The target is a transcriptional repressor from Pseudomonadota.

Target sequence: MTPSAKVDQQHSMEPRDHGQHDHGACVLSALERARTAFGDKGIKLTPLRQRVFEEIAGSHDALGAYEVLDRMARKSGERLAPISVYRAIDALLAAGVVHRIESKNAFFACHAPHQGQERHIALVCERCQTVIEVSGADIFAAMETASAACGFKLSLAVAEGSGLCPACATLPTIAQATGMVTQP

Starting nanobody binder, numbered sequentially: QLQLQESGPGLVKPSETLSLTCTVSGGSVSSPYVKNSWIRQPPGKGLEWIGHIYGGEYTRYNPSLENRVTISVDTSKNQFSLKLSSVTAADTAVYYCARMDFFRGSPEVKAYRGQGTLVTVSS

Modelled complex:
């Protein structure tokens, strides 16, 4: 009946206990990782940078800078100059806690843990804008190998995917609806 | 086993509000790594994403509909809902609820969908 026995039995319930405070547990966890990443890089996590990060990390969606501005304005009633948001995003990119989706001029926050300097690839849903992260380690390693084989020195490597997320892919399209049975 | 079931009126009059609910069984509607979505398919047309709510809190809507759409969660009934105001005949469609589960520290994603419910907008 000791308190330590109760604590041992409660270790799996930590995320549920946070739900009472109207914060998303996903956003809180991502913010703690961002604080660590900023500290590791010696980059200051200012109040503005934190607000911009929280807006991007609030879902598994790709957000453009103007979408971030609009969402922040709706929440606070205060409209920031676009340059302020872009500079905050640049700091978040430098800290490695936000990534650019080059094909859409949009940004997303990493929700998967980083192990070392591992890079991830964003797969963006064309219908709902959901972002799914996958490991890019093998793909970026293959780019390094291919470039080295021809003596090319990479300064930039970009890999992204665009298509349909699982929810959108399992529903019928016009082409499927005219000639195929709808299935889960 | 997680399941989704749409419910609501199959007939709505023009200018009124279409209201649907999706009941979740075998899982929580408000889990923090869950995206609950509404999608529709008008007769003879492709799928149109309406919107979603992530973690029970963060909404995103299709820009073409966002002035008329509200998605919300009722945790006491384990449901999420769609309200689409000021409907016209163009809003006649099969409406589906859908869900995506994301997992912390994993690229794994699980997707679920309802069977769909036809909503007709007619006088």
């Amino acid at each position: 009946m000791t308190p330590s026995a109760k604590v041992d039995q409660q270790h799996s319930m930590e995320p549920r206990d946070h739900g009472q405070h109207d914060h998303g547990a996903c956003v809180l966890s991502a913010l703690e990782r961002a604080r660590t990443a900023f500290g590791d890089k010696g980059i200051k996590l200012t109040p503005l940078r934190q607000r911009v990060f929280e807006e991007i990390a609030g879902s598994h969606d790709a957000l453009g800078a103007y979408e971030v501005l609009d969402r922040m304005a709706r929440k606070s009633g205060e409209r920031l100059a676009p340059i302020s948001v872009y500079r905050a995003i640049d700091a978040l990119l430098a800290a490695g806690v936000v990534h650019r989706i080059e094909s859409k001029n949009a940004f997303f926050a990493c929700h998967a843990p980083h192990q070392g300097q591992e890079r991830h690839i964003a797969l963006v849903c064309e219908r709902c804008q959901t972002v799914i992260e996958v490991s890019g380690a093998d793909i970026f390693a293959a780019m390094e190998t291919a470039s080295a084989a021809c003596g090319f020195k990479l300064s930039l490597a970009v890999a992204e995917g665009s298509g349909l997320c699982p929810a959108c892919a399992t529903l019928p399209t016009i082409a499927q609806a005219t000639g195929m049975v709808t299935q889960p | 086993q997680l399941q989704l079931q749409e419910s609501g009126p199959g007939l709505v009059k023009p200018s009124e509000t279409l209201s649907l609910t999706c009941t979740v069984s075998g899982g929580s509607v408000s889990s923090p790594y869950v995206k609950n979505s509404w999608i529709r398919q008008p007769p003879g047309k492709g799928l149109e994403w309406i919107g979603h709510i992530y973690g029970g809190e963060y909404t995103r809507y299709n820009p073409s509909l966002e002035n008329r759409v509200t998605i919300s969660v009722d945790t006491s009934k384990n449901q999420f809902s769609l309200k689409l105001s000021s409907v016209t005949a163009a809003d006649t469609a099969v409406y589906y609820c859908a869900r995506m589960d994301f997992f912390r520290g994993s690229p794994e994603v699980k997707a679920y969908r309802g069977q769909g419910t036809l909503v007709t907008v007619s006088s």

All structures are computed, and every binding outcome is inferred from them rather than measured.

## Step 1: Y33D+Y54N

The binder's Tyr33 (CDR1) rests on target Cys26, while its Tyr54 (CDR2) lies along target Gly58, Ser59 and His60 and hydrogen-bonds to His60. Applied to the starting design, the pair is predicted to disfavor binding, so the start remains the incumbent. The variant cannot be placed reliably, perhaps because short polar side chains cannot cover what the two rings did.

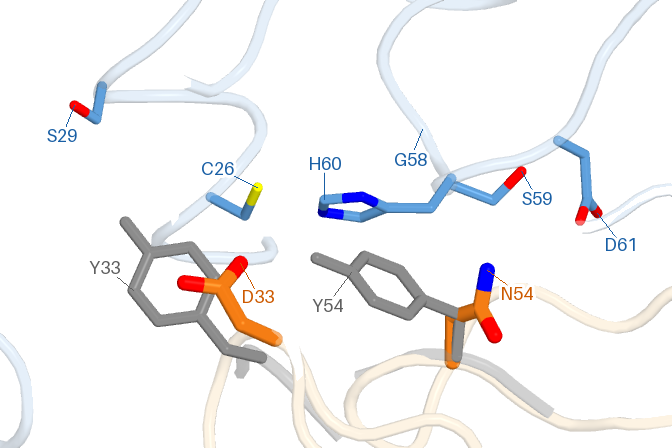
Y33D+Y54N overlaid on the earlier pose near target Cys26 and His60, with old side chains gray, new ones orange and target residues blue. The close-ups each come from a single predicted structure, whose polar contacts are dashed; some don't hold up in repeat predictions, and the text doesn't count them.

## Step 2: E57L+A98V

Binder Glu57 (CDR2) grazes target His23, and binder Ala98 (CDR3) grazes target Ala167. After both changes, the binder shows a predicted loss in affinity relative to the incumbent. No dependable pose emerges, and such faint original contacts do not explain the loss.

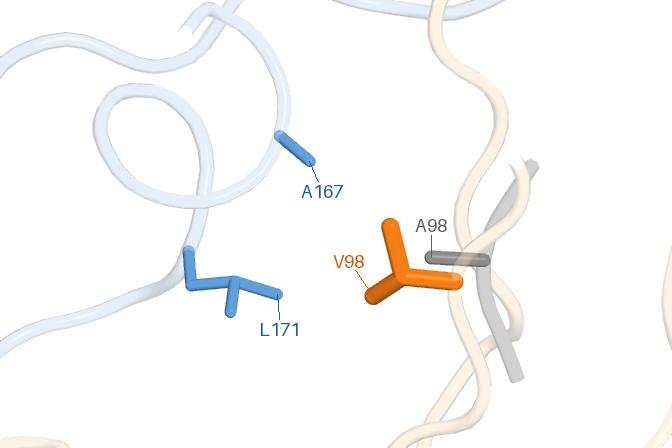
A98V near target Ala167 and Leu171.

## Step 3: Y54S+G105R

Binder Tyr54 covers target Gly58 to His60, and binder Gly105 (CDR3) skirts target His111 to Pro113. Should the binder carry these changes, its affinity is expected to fall. Its placement becomes uncertain. Serine may offer too little surface, or arginine may crowd or stiffen CDR3.

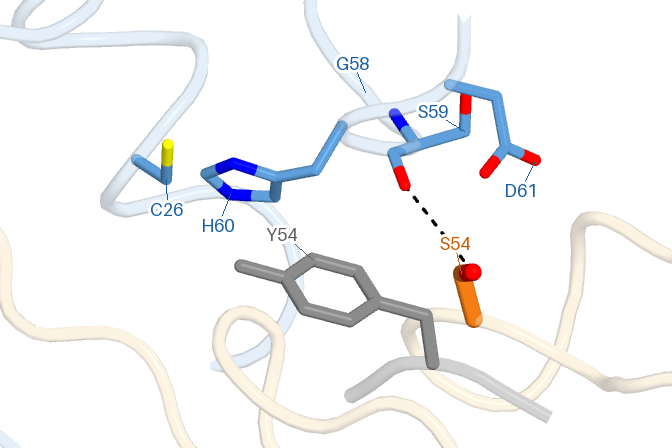
Y54S beside target Gly58 to Asp61.

## Step 4: K35R+Y54Q

Binder Lys35 (CDR1) forms a salt bridge with target Asp61 and hydrogen-bonds to Thr130 and the backbone of His60, a residue that binder Tyr54 also contacts. The variant's computed affinity is lower than the incumbent's, and its contacts are unresolved. Arginine keeps the charge but may fit this polar network poorly, although losing the tyrosine could suffice.

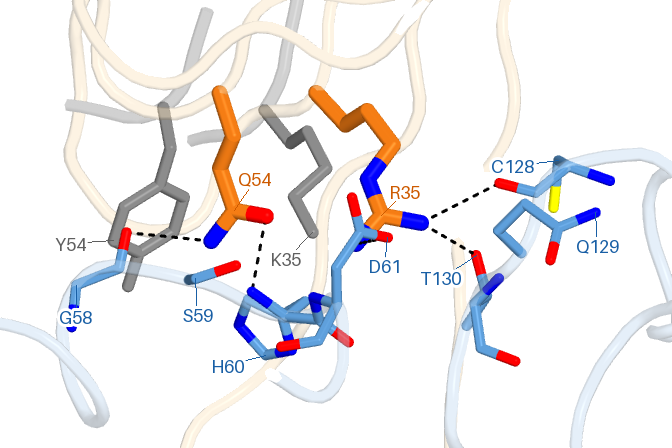
K35R+Y54Q with target His60, Asp61 and Thr130.

## Step 5: P32F+H52N

Binder Pro32 (CDR1) brushes target Cys26, and binder His52 (CDR2) hydrogen-bonds to target Asp61. Applied to the incumbent, the pair disfavors predicted binding. No clear binding mode results. Removing proline may loosen CDR1, or asparagine may fall short of Asp61.

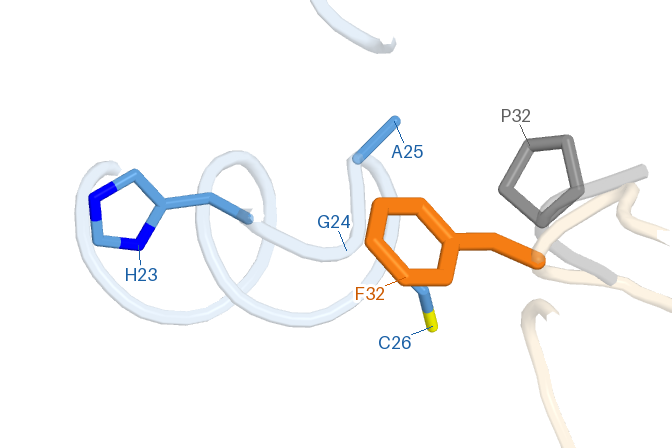
P32F overlaid on the earlier pose near target His23 to Cys26.

## Step 6: Y54F+R60L

Binder Tyr54 hydrogen-bonds to target His60. Binder Arg60 (CDR2) forms salt bridges with target Asp61 and Glu67 and bonds to the Ala62 backbone. After these changes, modelled affinity drops below the incumbent's, and the pose is undetermined. Leucine cannot pair with acids and phenylalanine lacks the hydroxyl, so lost polar interactions are a plausible cause.

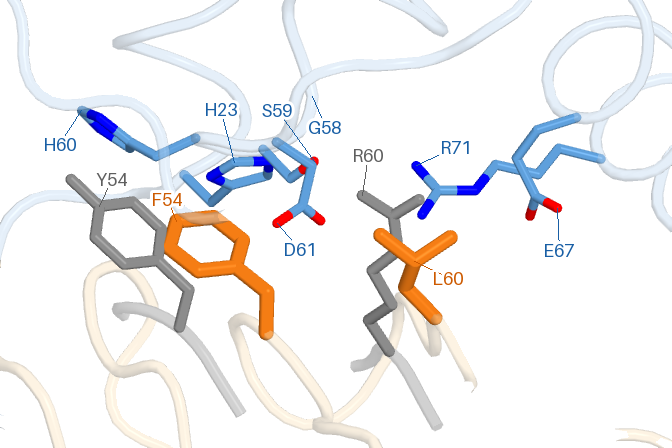
Y54F+R60L with target His60, Asp61, Glu67 and Arg71.

## Step 7: G55N+P107G

Binder Gly55 (CDR2) has no persistent target contact, and binder Pro107 (CDR3) only brushes target Glu133 and Val134. Should the binder carry both changes, its predicted affinity rises sharply. This variant becomes the incumbent, and both changes are carried forward.

Asn55 rests against target His23 and makes a backbone hydrogen bond with it, while Gly107 still grazes Glu133. The pose shifts: binder Tyr58 meets target Ser59, binder Thr59 gains a backbone hydrogen bond with target Arg71, and binder Leu47 trades target Pro172 for Thr170. The new hold on His23, a more flexible CDR3, or both may be responsible.

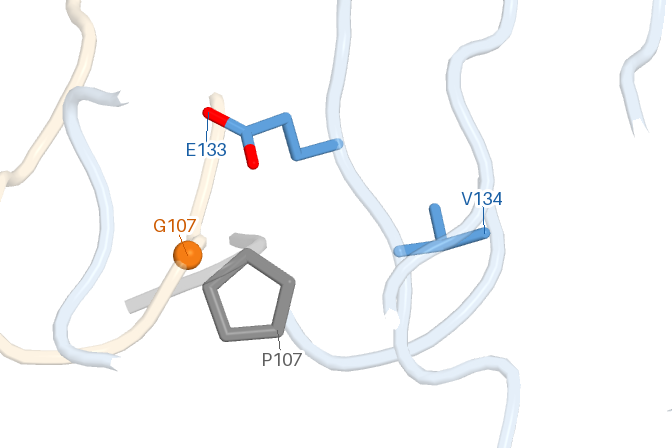
P107G beside target Glu133 and Val134.

## Step 8: M100V+E108Y

In the binder's CDR3, Met100 nestles among target Thr130 and Cys165 to Ala167, while Glu108 skims target Met180 and Val181. The variant's computed affinity is far lower than the new incumbent's, with no trustworthy pose. Short, branched valine may leave methionine's space unfilled, though the added tyrosine could also contribute.

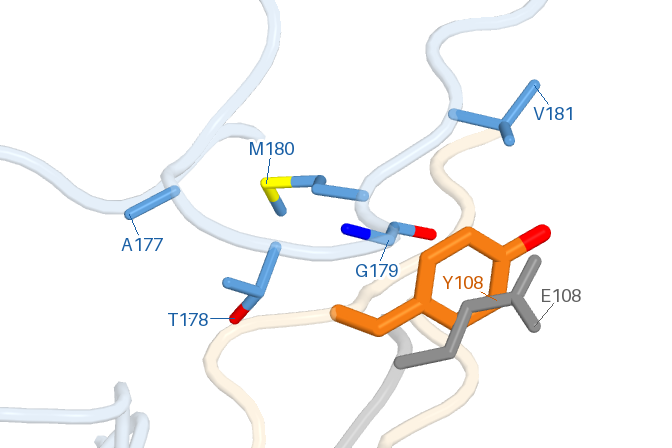
E108Y overlaid on the earlier pose near target Ala177 to Val181.

## Step 9: Y33F+S37R

In the binder's CDR1, Tyr33 sits on target Cys26 and Ser37 just reaches target Ala167. Applied to the incumbent, the pair is predicted to disfavor binding strongly.

Phe33 keeps the Cys26 contact and Arg37 presses on Ala167. However, the pose shifts, and the binder's framework residues Ile39, Leu47 and Trp49 lose target Ala167, Thr170 and Cys168, respectively. The bulky arginine may pry this surface away, outweighing contacts gained elsewhere, but its effect is not isolated.

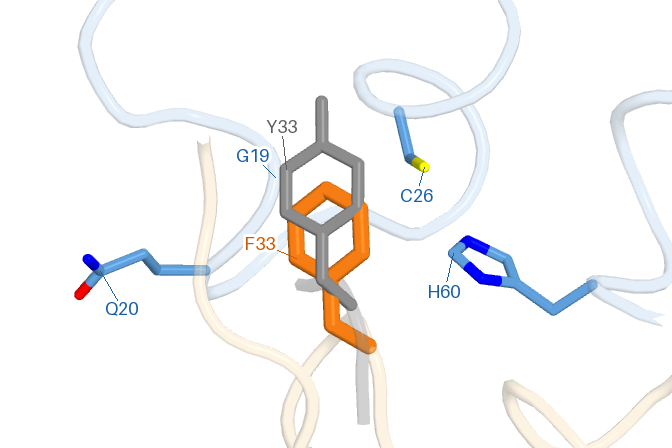
Y33F with target Cys26 and His60.

## Step 10: S30T+R104S

Binder Ser30 (CDR1) grazes target His23, and binder Arg104 (CDR3) lies near the like-charged target Arg33. After these changes, the binder shows a large predicted loss in affinity.

Thr30 has no lasting contact, Ser104 brushes target His111, and in the shifted pose binder Tyr58 leaves target Ser59. Any relief of charge repulsion appears insufficient, and the contacts do not explain so large a loss.

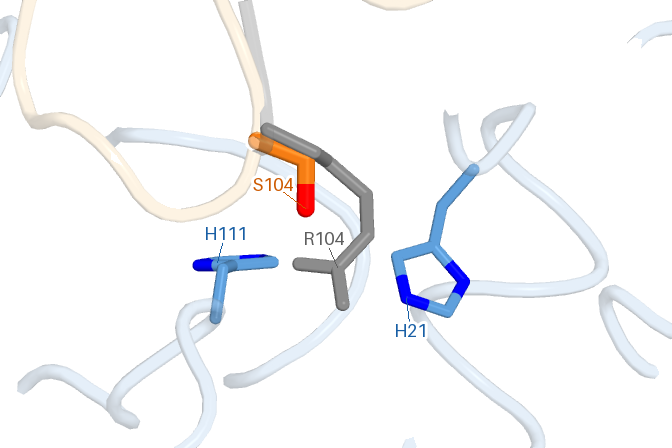
R104S near target His21 and His111, with the earlier binder overlaid on the new pose.

## Step 11: Y58R+F102M

Binder Tyr58 (CDR2) lies on target Gly58 and Ser59, and binder Phe102 (CDR3) on target His60 and Thr130. Should the binder carry this pair, its affinity is expected to fall steeply. No reliable arrangement is found. Flexible chains probably substitute poorly for flat rings against this target loop, though either change could dominate.

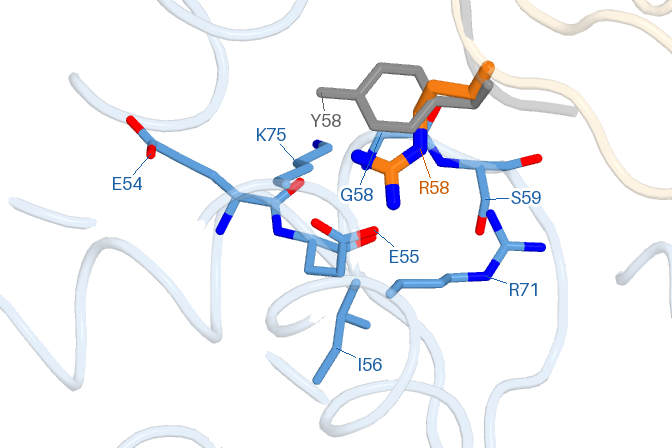
Y58R overlaid on the earlier pose near target Gly58, Ser59 and Arg71.

## Step 12: S31A+Y54K

Binder Ser31 (CDR1) lightly meets target His21, and binder Tyr54 still covers target Gly58 to His60. The variant's modelled affinity is far below the incumbent's, and its position is unsettled. Loss of the ring seems the likelier cause, given how little the serine touches.

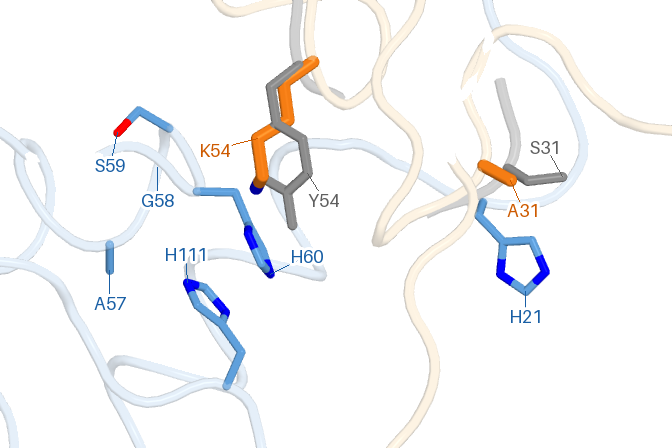
S31A+Y54K overlaid on the earlier pose near target His21 and Gly58 to His60.

## Step 13: Y54E+N55G

These changes remove the binder's ring from target Gly58 to His60 and revert the asparagine that holds target His23. Applied to the incumbent, they strongly disfavor predicted binding.

Glu54 hydrogen-bonds to target Ser59 and the His60 backbone and forms a salt bridge with Arg71, but lies near the negative Asp61. Gly55 loses His23, and as the pose shifts, binder Thr59 loses its bond to Arg71. The new polar contacts apparently cannot offset these losses and the repulsion.

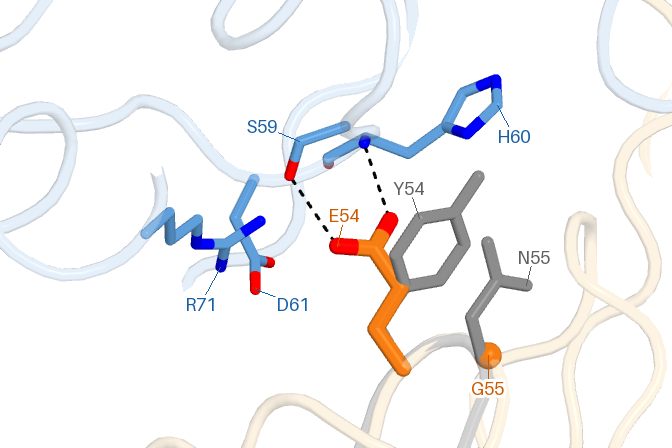
Y54E+N55G near target Ser59, His60, Asp61 and Arg71, with the earlier binder overlaid on the new pose.

## Step 14: A98V+K110W

In the binder's CDR3, Ala98 and Lys110 make glancing contact with target Ala167 and Val181, respectively. After both changes, the binder loses predicted affinity relative to the incumbent.

Val98 now sits against Ala167, and Trp110 contacts and hydrogen-bonds to target Gln10. The pose moves, and binder Ile39 and Leu47 lose target Ala167 and Thr170. As in step 9, added bulk near Ala167 may displace the framework, which would also fit step 2.

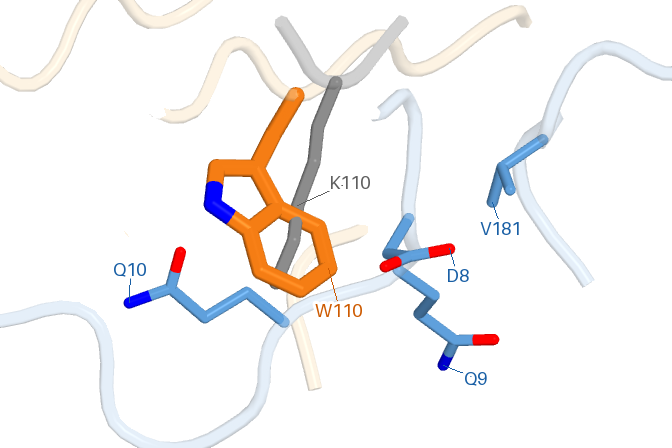
K110W with target Gln10 and Val181.

## Step 15: N36H+F103V

Neither binder Asn36 (CDR1) nor Phe103 (CDR3) contacts the target consistently. Should the binder carry both changes, its predicted affinity rises, and the variant becomes the incumbent.

The new residues also lack stable target contacts, but the pose shifts and binder Arg113 gains target Thr170. An indirect effect on loop shape is possible, though the contacts do not establish a cause.

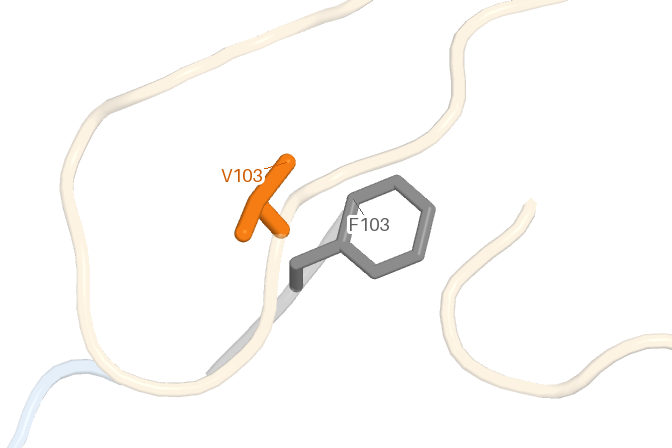
F103V, with no target residue close enough to draw.

## The resulting design and the target's preferences

The best design carries N36H+G55N+F103V+P107G. It is predicted to bind far better than the start, with moderate confidence in its modelled interface.

Final sequence: QLQLQESGPGLVKPSETLSLTCTVSGGSVSSPYVKHSWIRQPPGKGLEWIGHIYNGEYTRYNPSLENRVTISVDTSKNQFSLKLSSVTAADTAVYYCARMDFVRGSGEVKAYRGQGTLVTVSS

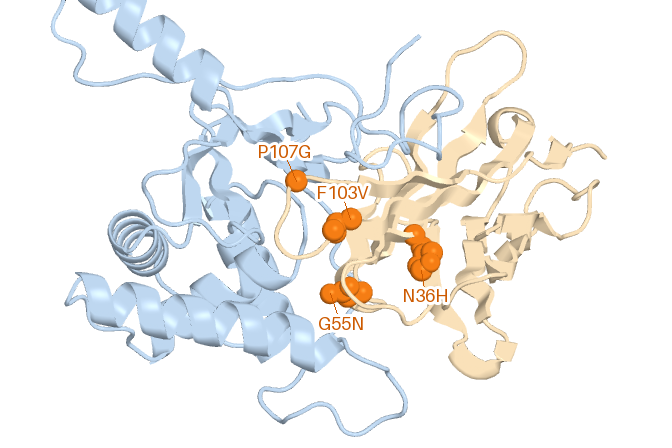
The final complex, with the target pale blue, the binder pale orange and side chains that differ from the start as orange spheres.

The predictions favor a binder that surrounds target Gly58 to Asp61 with rings and complementary polar groups. Binder Tyr54, Tyr58 and Phe102 supply the aromatic surface. Binder Lys35, His52 and Arg60 converge on target Asp61, with Arg60 also pairing with Glu67. Nearby, binder Asn55 holds target His23 and binder Tyr33 covers target Cys26.

A second patch, around target Cys165 to Pro172, appears to suit close, largely nonpolar packing from binder Ile39, Leu47, Trp49, Met100 and Ala111, joined by Arg113. Small residues at binder positions 37 and 98 seem to leave room for that fit. Binder Gly107, His36 and Val103 accompany predicted gains while making little or no contact.

The predictions argue against replacing the central rings with short or flexible side chains, disturbing the partners of target Asp61, or adding bulk beside target Ala167. Because every change comes in a pair, these preferences remain inferences at each single position.